Biochemist: The target is a BolA family transcriptional regulator from Alphaproteobacteria, possibly just one domain of it, and the binder is a 93-residue minibinder.

Target sequence: MDESTIYKKLYHCFKPSILKIENESHLHKNHPQSPKSGNSHFSIVIKSETFHGLSRLDSQRKIYAALNEELKGELHALRIKILY

Starting binder: QNEPDAQLFVRFTLRDGREYHALLDLDGKTVTAELYDANSKFVMKATATKKTQREAAFEVAKQFYERIAEGYSEKEIEREARALADYIIDLKQ

In silico complex, binder last:
Amino acid sequence: MDESTIYKKLYHCFKPSILKIENESHLHKNHPQSPKSGNSHFSIVIKSETFHGLSRLDSQRKIYAALNEELKGELHALRIKILY
Amino acid sequence: QNEPDAQLFVRFTLRDGREYHALLDLDGKTVTAELYDANSKFVMKATATKKTQREAAFEVAKQFYERIAEGYSEKEIEREARALADYIIDLKQ
């Protein structure tokens, strides 16, 4: 699983006007909870009309649901910026 | 600017191998979070406001461990909660 998989899922689910994804796994290699794979930590900047009227936590729940399979696999942590 | 906002997802594991998922909203000195189990089932919601964002994260993490870490001593809970809070703050940056 890589950036492309996350990108495709988020794009499909949210049709965002802004979607930026960066792999940050290299920044967290030494942390005890961190997997040693190179595809464990990502940051996301996303703007989508689907988040209109939602709280930040409601918006996170939707992203969590969209990436459920990835979150059971290699994906360990996300840093998320939602633009409303 | 010393305590910027962040929204985070993190997986973490207890010593016995049980896995949990945390959805966190770090809003200044207030941390609000929801805890889910490995099957994405809701466990609890916690919120805390403290003098620093790190202290608020510690309080939320402590509440998580108090709920899920059966048999841990108070010292073990505090140690694990501090470790998780430190990881959360590192992930924000």
């Amino acid at each position: 699983m890589d950036e492309s998989t996350i990108y495709k899922k988020l794009y499909h689910c949210f049709k965002p006007s802004i979607l930026k994804i960066e792999n940050e796994s290299h920044l967290h290699k030494n942390h005890p909870q961190s997997p040693k794979s190179g595809n464990s930590h990502f940051s996301i900047v996303i703007k989508s009309e689907t988040f209109h009227g939602l709280s930040r936590l409601d918006s996170q729940r939707k992203i969590y649901a969209a990436l459920n399979e990835e979150l059971k696999g290699e994906l360990h942590a996300l840093r998320i910026k939602i633009l409303y | 600017q010393n305590e910027p906002d962040a929204q985070l997802f993190v997986r973490f594991t207890l010593r016995d191998g049980r896995e949990y998922h945390a959805l966190l909203d770090l809003d200044g000195k207030t941390v609000t979070a929801e805890l889910y189990d490995a099957n994405s089932k809701f466990v609890m919601k916690a919120t805390a406001t403290k003098k620093t964002q790190r202290e608020a994260a510690f309080e939320v993490a402590k509440q998580f461990y108090e709920r899920i870490a059966e048999g841990y001593s108070e010292k073990e809970i505090e140690r694990e909660a501090r470790a998780l809070a430190d990881y959360i703050i590192d992930l924000k940056q």

Where does the binder sit?

Structural biologist: Along the target's strand from A77 to I82, the helical stretch from R56 to K72 and the loop between them, with a further patch around H28, H31, Q33 and H41. Nothing here rests on binding measurements; every structure and outcome is predicted.

Biochemist: Call the best design so far the incumbent. Tell me whether the Q7Y variant gains or loses affinity.

Structural biologist: Q7, in the binder's first strand, hydrogen-bonds to the target's Q60 and R56 backbone and lies against I80 and I82. The variant gains predicted affinity and becomes the incumbent. Tyrosine keeps the packing and the backbone pairing with I80, trading the side-chain hydrogen bonds for one to target Y84. The ring may cover this surface more fully, although binder F9 also shifts its contacts.

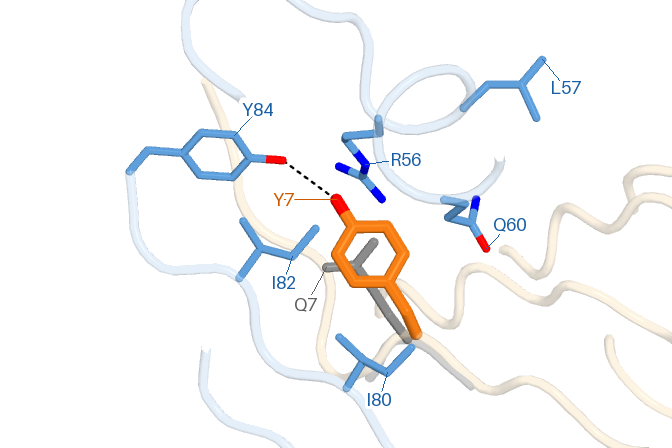
Q7Y, with the old side chain in gray, the new one in orange, and target residues including R56, Q60, I80 and Y84 in blue. The close-ups each come from a single predicted structure, whose polar contacts are dashed; the text follows the consensus of the predictions, so the two can differ.

Biochemist: On the same strand, binder R11 hydrogen-bonds to the target backbone at L71, G73 and L75. Does R11Y make a better binder?

Structural biologist: No, a far worse one in the prediction. Of those bonds, tyrosine retains only the one to L71. This target loop probably prefers a flexible, positively charged donor that can reach several carbonyls together.

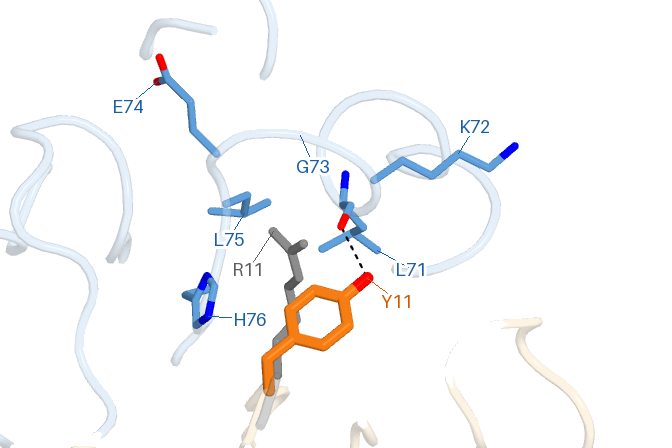
R11Y beside target residues L71 to H76.

Biochemist: Binder Y7 rests on target R56, Q60, I80 and I82. Y87, in the binder's second helix, touches target H31 and Q33 and hydrogen-bonds to H41 and H76. Would Y7I with Y87K bind any differently from the incumbent?

Structural biologist: Yes, it is expected to bind much more weakly. Isoleucine preserves the packing but drops the bond to target Y84, while lysine contacts only H76. Removing a ring from the histidine-rich patch is a plausible cause, but the edits are not separated.

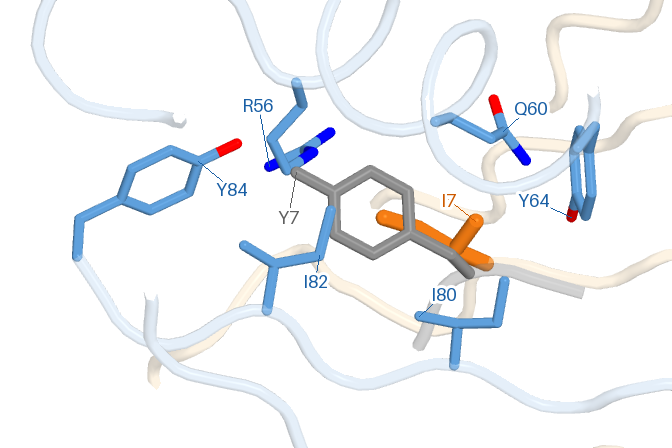
Y7I among target residues R56, Q60, I80, I82 and Y84.

Biochemist: F9, in the binder's first strand, lies against target Q60, I63, Y64, L78 and I80. Sort F9I into stronger binder, weaker binder or no change.

Structural biologist: Stronger, by prediction, so F9I joins Q7Y in the incumbent. Isoleucine touches target Y64, L71, L78 and I80 and keeps the backbone pairing with L78, while binder H21 now reaches L71. A smaller, beta-branched side chain suits a strand and may let its neighbours settle closer to this hydrophobic surface.

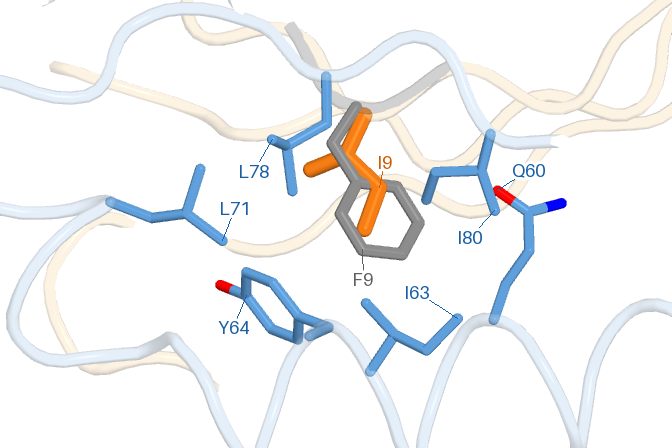
F9I with target residues Q60, I63, Y64, L71, L78 and I80.

Biochemist: The binder's terminal Q1 grazes target Y84, and K45, in its fourth strand, leans on target L57. I need a binder at least as good as the incumbent. Does Q1R with K45H clear that bar?

Structural biologist: Yes, it roughly matches it in predicted affinity, but a tie is not carried forward. Both new side chains only brush the same partners, suggesting that these contacts are peripheral.

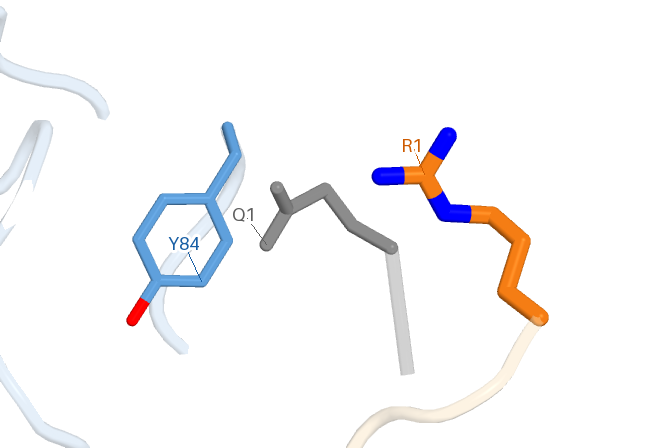
Q1R near target Y84, with the old binder laid onto the new pose.

Biochemist: Q93, at the binder's other end, has no lasting target contact. Imagine a version differing from the incumbent only by Q93T. How would its affinity compare?

Structural biologist: Computed affinity is comparable, and the incumbent stays. Threonine finds no steady partner either, which is probably why little changes.

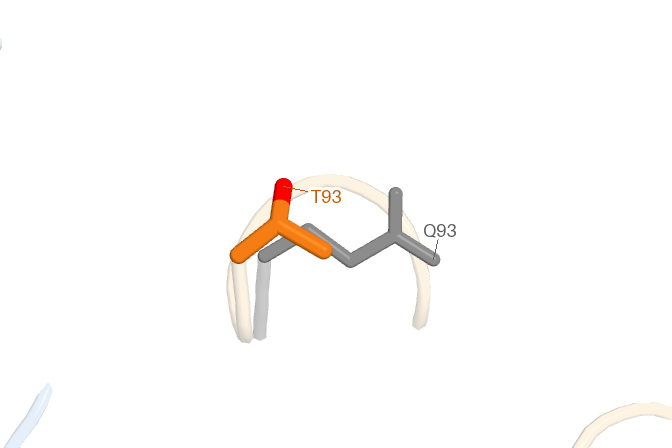
Q93T, with no target residue close enough to be drawn.

Biochemist: Y36, in the binder's third strand, sits against target Y64. Does the Y36I variant gain or lose affinity?

Structural biologist: Neither; predicted affinity is about unchanged, and Y36 stays. Isoleucine also rests on Y64, so a nonpolar contact seems sufficient here, with or without a ring.

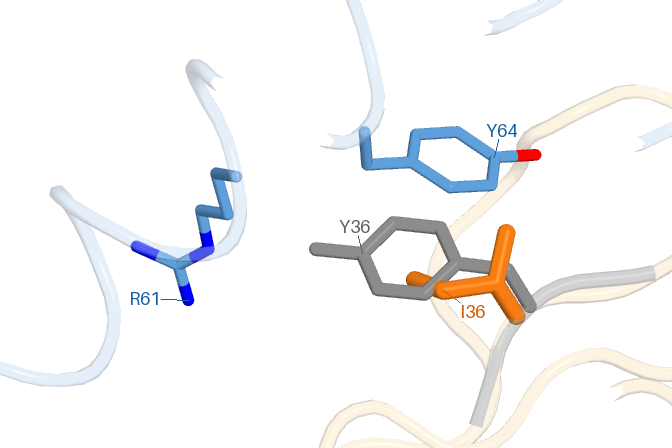
Y36I beside target R61 and Y64.

Biochemist: V10, in the binder's first strand, nestles against target A77. Does V10R make this a better binder?

Structural biologist: No, it is predicted to be far worse. Arginine only skims target Q33, H76 and A77, and binder H21 loses its hold on target L71. A long, charged side chain probably cannot reproduce valine's compact nonpolar fit beside the paired strands.

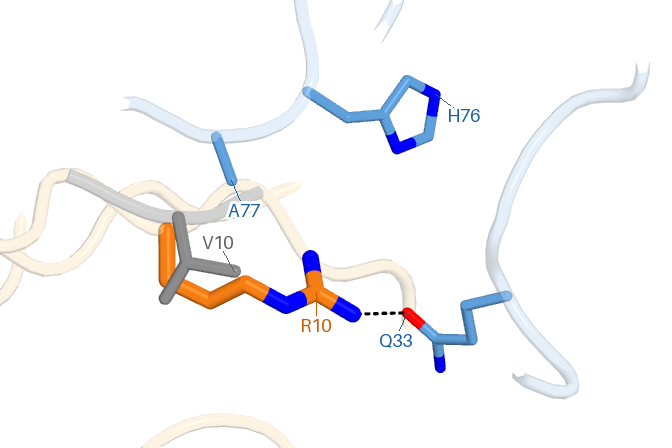
V10R with target Q33, H76 and A77.

Biochemist: In the incumbent, R11 bonds to the target backbone at L71, K72 and G73. L23, in the binder's second strand, touches target Q60, R61 and Y64. Would R11K with L23H bind any differently?

Structural biologist: Yes, far more weakly, according to the prediction. Lysine still bonds to the target backbone, at L71, G73 and L75. Histidine loses target Q60, and binder Y36 and H21 come away from target Y64 and L71 respectively. A polar ring may sit poorly against the helix, though this pair alone cannot assign the loss.

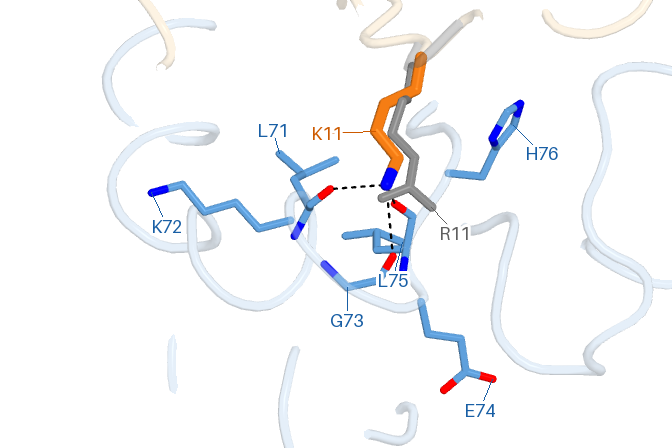
R11K alongside target residues L71 to H76.

Biochemist: In the binder's first strand, L8 touches target R79, and I9 touches Y64, L71, L78 and I80. Which bin takes L8D with I9W: stronger, weaker or no change?

Structural biologist: Weaker, by a large predicted margin. Aspartate forms a salt bridge with target R56 and tryptophan spreads across Y64, L71 and L75 to L78, but binder Y7 no longer lies on target I80 and I82. The changed partners suggest that the strand is displaced, whether by charge, bulk or both. New contacts need not mean a better fit.

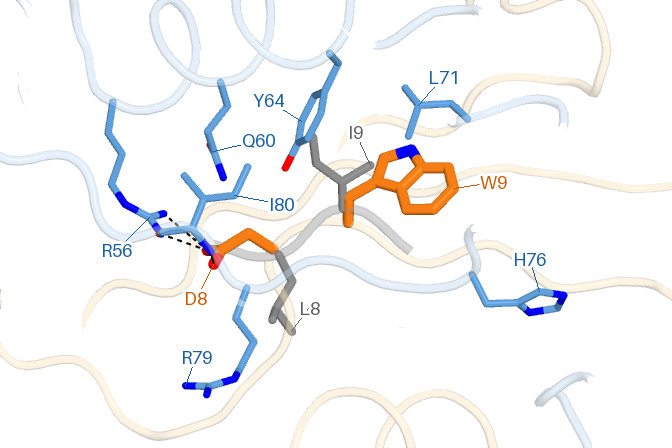
I9W and L8D among target residues including R56, Y64, L71, R79 and I80.

Biochemist: N2, in the binder's opening loop, just brushes target R56. Is the N2T variant at least as good as the incumbent?

Structural biologist: Yes, it is predicted to match it, without replacing it. Threonine hydrogen-bonds to R56 through both side chain and backbone. Bonds made by an exposed terminus may do little more than replace bonds to water.

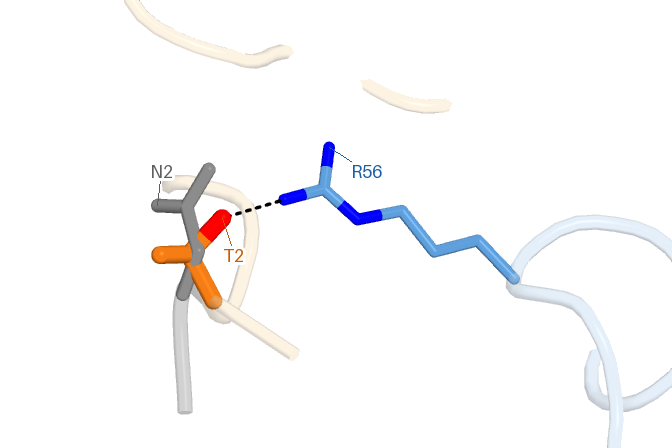
N2T next to target R56.

Biochemist: Binder R11 holds the target backbone from L71 to G73, and D25, in the binder's second strand, forms a salt bridge with target R56. Imagine R11I and D25N together. How would affinity compare?

Structural biologist: Modelled affinity is much lower. Isoleucine touches target L71 and H76, but its side chain cannot donate hydrogen bonds. Neutral asparagine gives up the salt bridge and only grazes R56, L57 and Q60. Either loss could contribute.

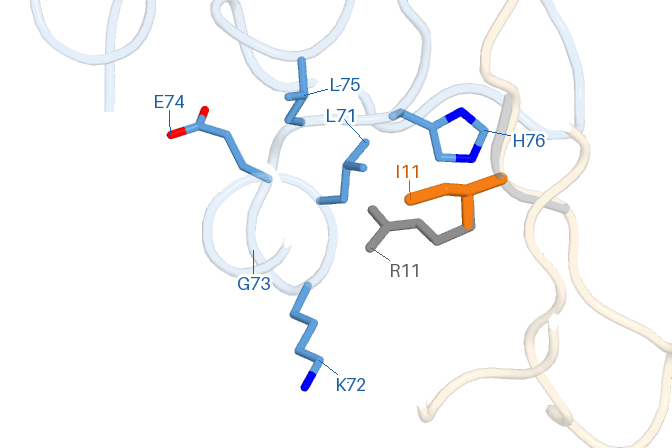
R11I facing target residues L71 to H76.

Biochemist: Take that same arginine, with its bonds to the target backbone. Tell me whether R11D alone gains or loses affinity.

Structural biologist: It loses a great deal of predicted affinity. Backbone pairing with target H76 survives, but the bonds to L71, K72 and G73 vanish. Aspartate is short and negative, probably a poor partner for carbonyl oxygens.

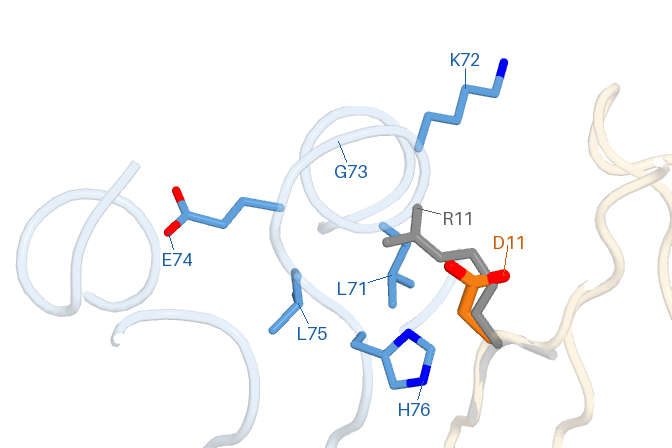
R11D with target residues L71 to H76.

Biochemist: P4, in the binder's opening loop, rests on target R56, while binder Y87 engages target H31, Q33, H41 and H76. Does P4S with Y87S make a better binder?

Structural biologist: No, the prediction is a worse one. S4 has no lasting contact, and S87 keeps only target H31. Serine seems too small to span the patch that tyrosine covers, although losing the proline may also matter.

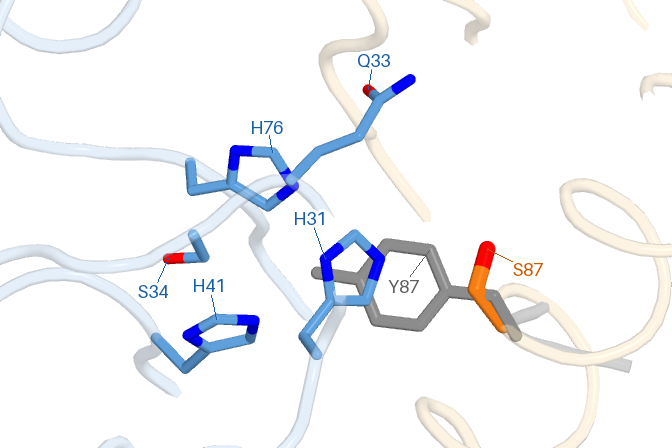
Y87S with target H31, Q33, S34, H41 and H76.

Biochemist: Return to binder R11 and its bonds to target L71, K72 and G73. Would R11K by itself bind any differently from the incumbent?

Structural biologist: No, essentially no differently in the prediction, so arginine stays. Lysine donates to the target backbone at L71, G73 and L75, supporting the idea that a long, positive donor is what counts. It also points to L23H, alone or in combination with lysine, as the source of that earlier pair's loss.

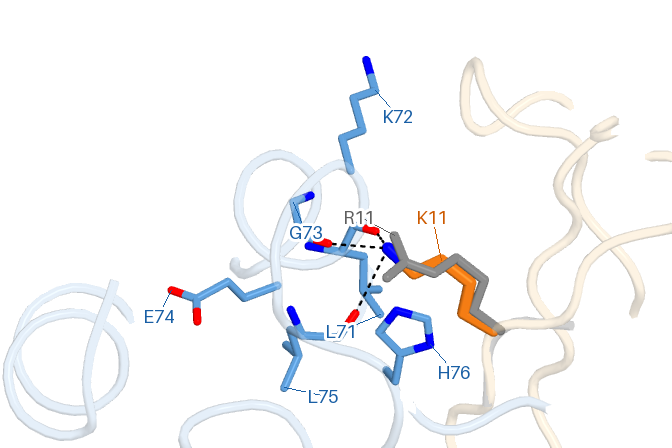
R11K near target residues L71 to H76.

Biochemist: With binder R11 on that stretch of backbone and binder L23 against target Q60, R61 and Y64, sort R11Y plus L23F: stronger, weaker or no change?

Structural biologist: Far weaker, as predicted. No reliable binding arrangement emerges, so there are no new contacts to interpret. R11Y is already costly by itself in an earlier background, which leaves the effect of L23F unknown.

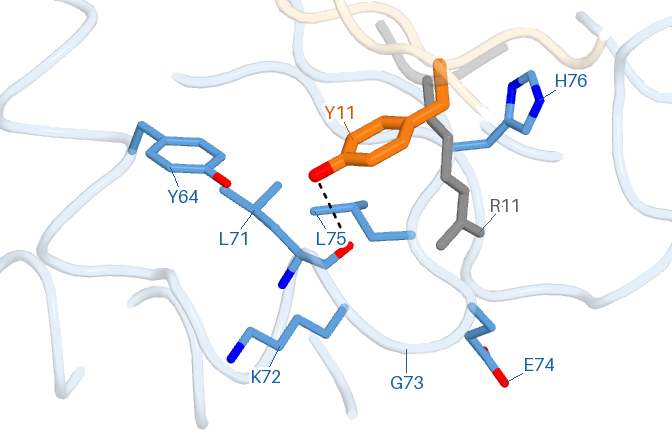
R11Y with target Y64 and L71 to H76.

Biochemist: Binder Y7 lies on target R56, Q60, I80 and I82, and K92, in the binder's second helix, scarcely reaches target R79. Does Y7Q with K92A clear the incumbent's bar?

Structural biologist: Yes, it is predicted to surpass it, and both edits are kept. Glutamine restores the hydrogen bonds to target Q60 and the R56 backbone, and binder L8's backbone again bonds to Q60. Alanine only grazes R79, so its contacts explain little. Position 7 may have a different preference with isoleucine at 9, or alanine may help by favoring the helix and removing a positive charge near R79. Neither edit is isolated.

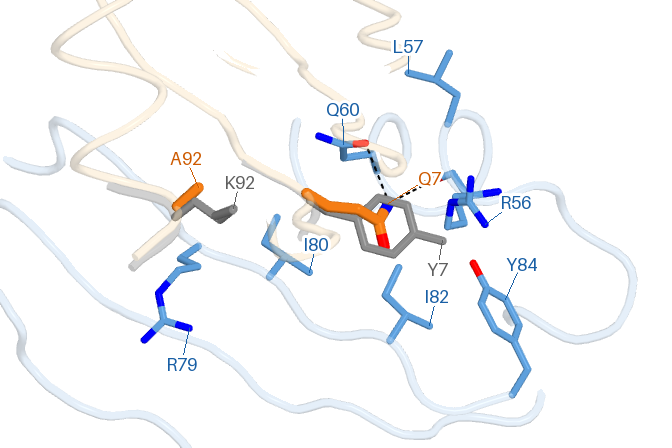
Y7Q and K92A with target residues including R56, Q60, R79 and I80.

Biochemist: Which design is best overall?

Structural biologist: That last variant, which is predicted to bind far better than the start. With glutamine back at position 7, it differs from the start only by F9I and K92A.

Final binder: QNEPDAQLIVRFTLRDGREYHALLDLDGKTVTAELYDANSKFVMKATATKKTQREAAFEVAKQFYERIAEGYSEKEIEREARALADYIIDLAQ

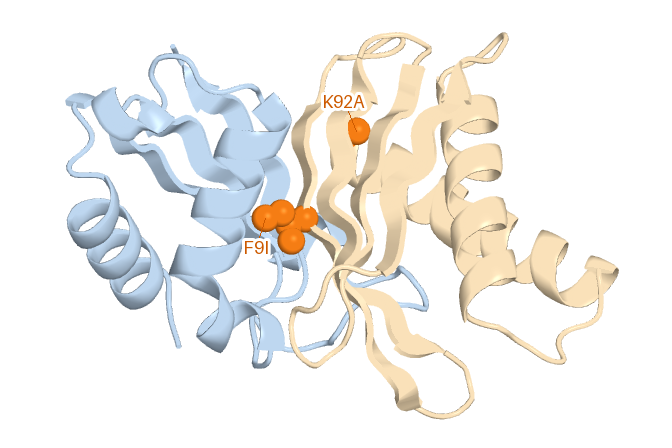
The whole final complex, with the target in pale blue, the binder in pale orange and the side chains that differ from the start as orange spheres.

Biochemist: What does this target want from a binder?

Structural biologist: The predictions favor a binder strand whose positions 7, 9 and 11 pair with the target backbone at I80, L78 and H76. Position 9 does best with a compact hydrophobe, isoleucine over phenylalanine, and position 10 with valine over arginine. Position 11 calls for arginine or lysine to reach the carbonyls around target G73. Position 7 accommodates glutamine or tyrosine.

Around that strand, they favor keeping binder L23 against the target helix, Y87 in the histidine-rich patch and D25 opposite target R56, although that evidence comes from paired edits, as does the case for alanine at 92. The edits tried at binder positions 1, 2, 36, 45 and 93 make little predicted difference. The predictions argue against tyrosine, aspartate and probably isoleucine at 11, a long charged side chain at 10, probably histidine at 23, and aspartate at 8 combined with tryptophan at 9.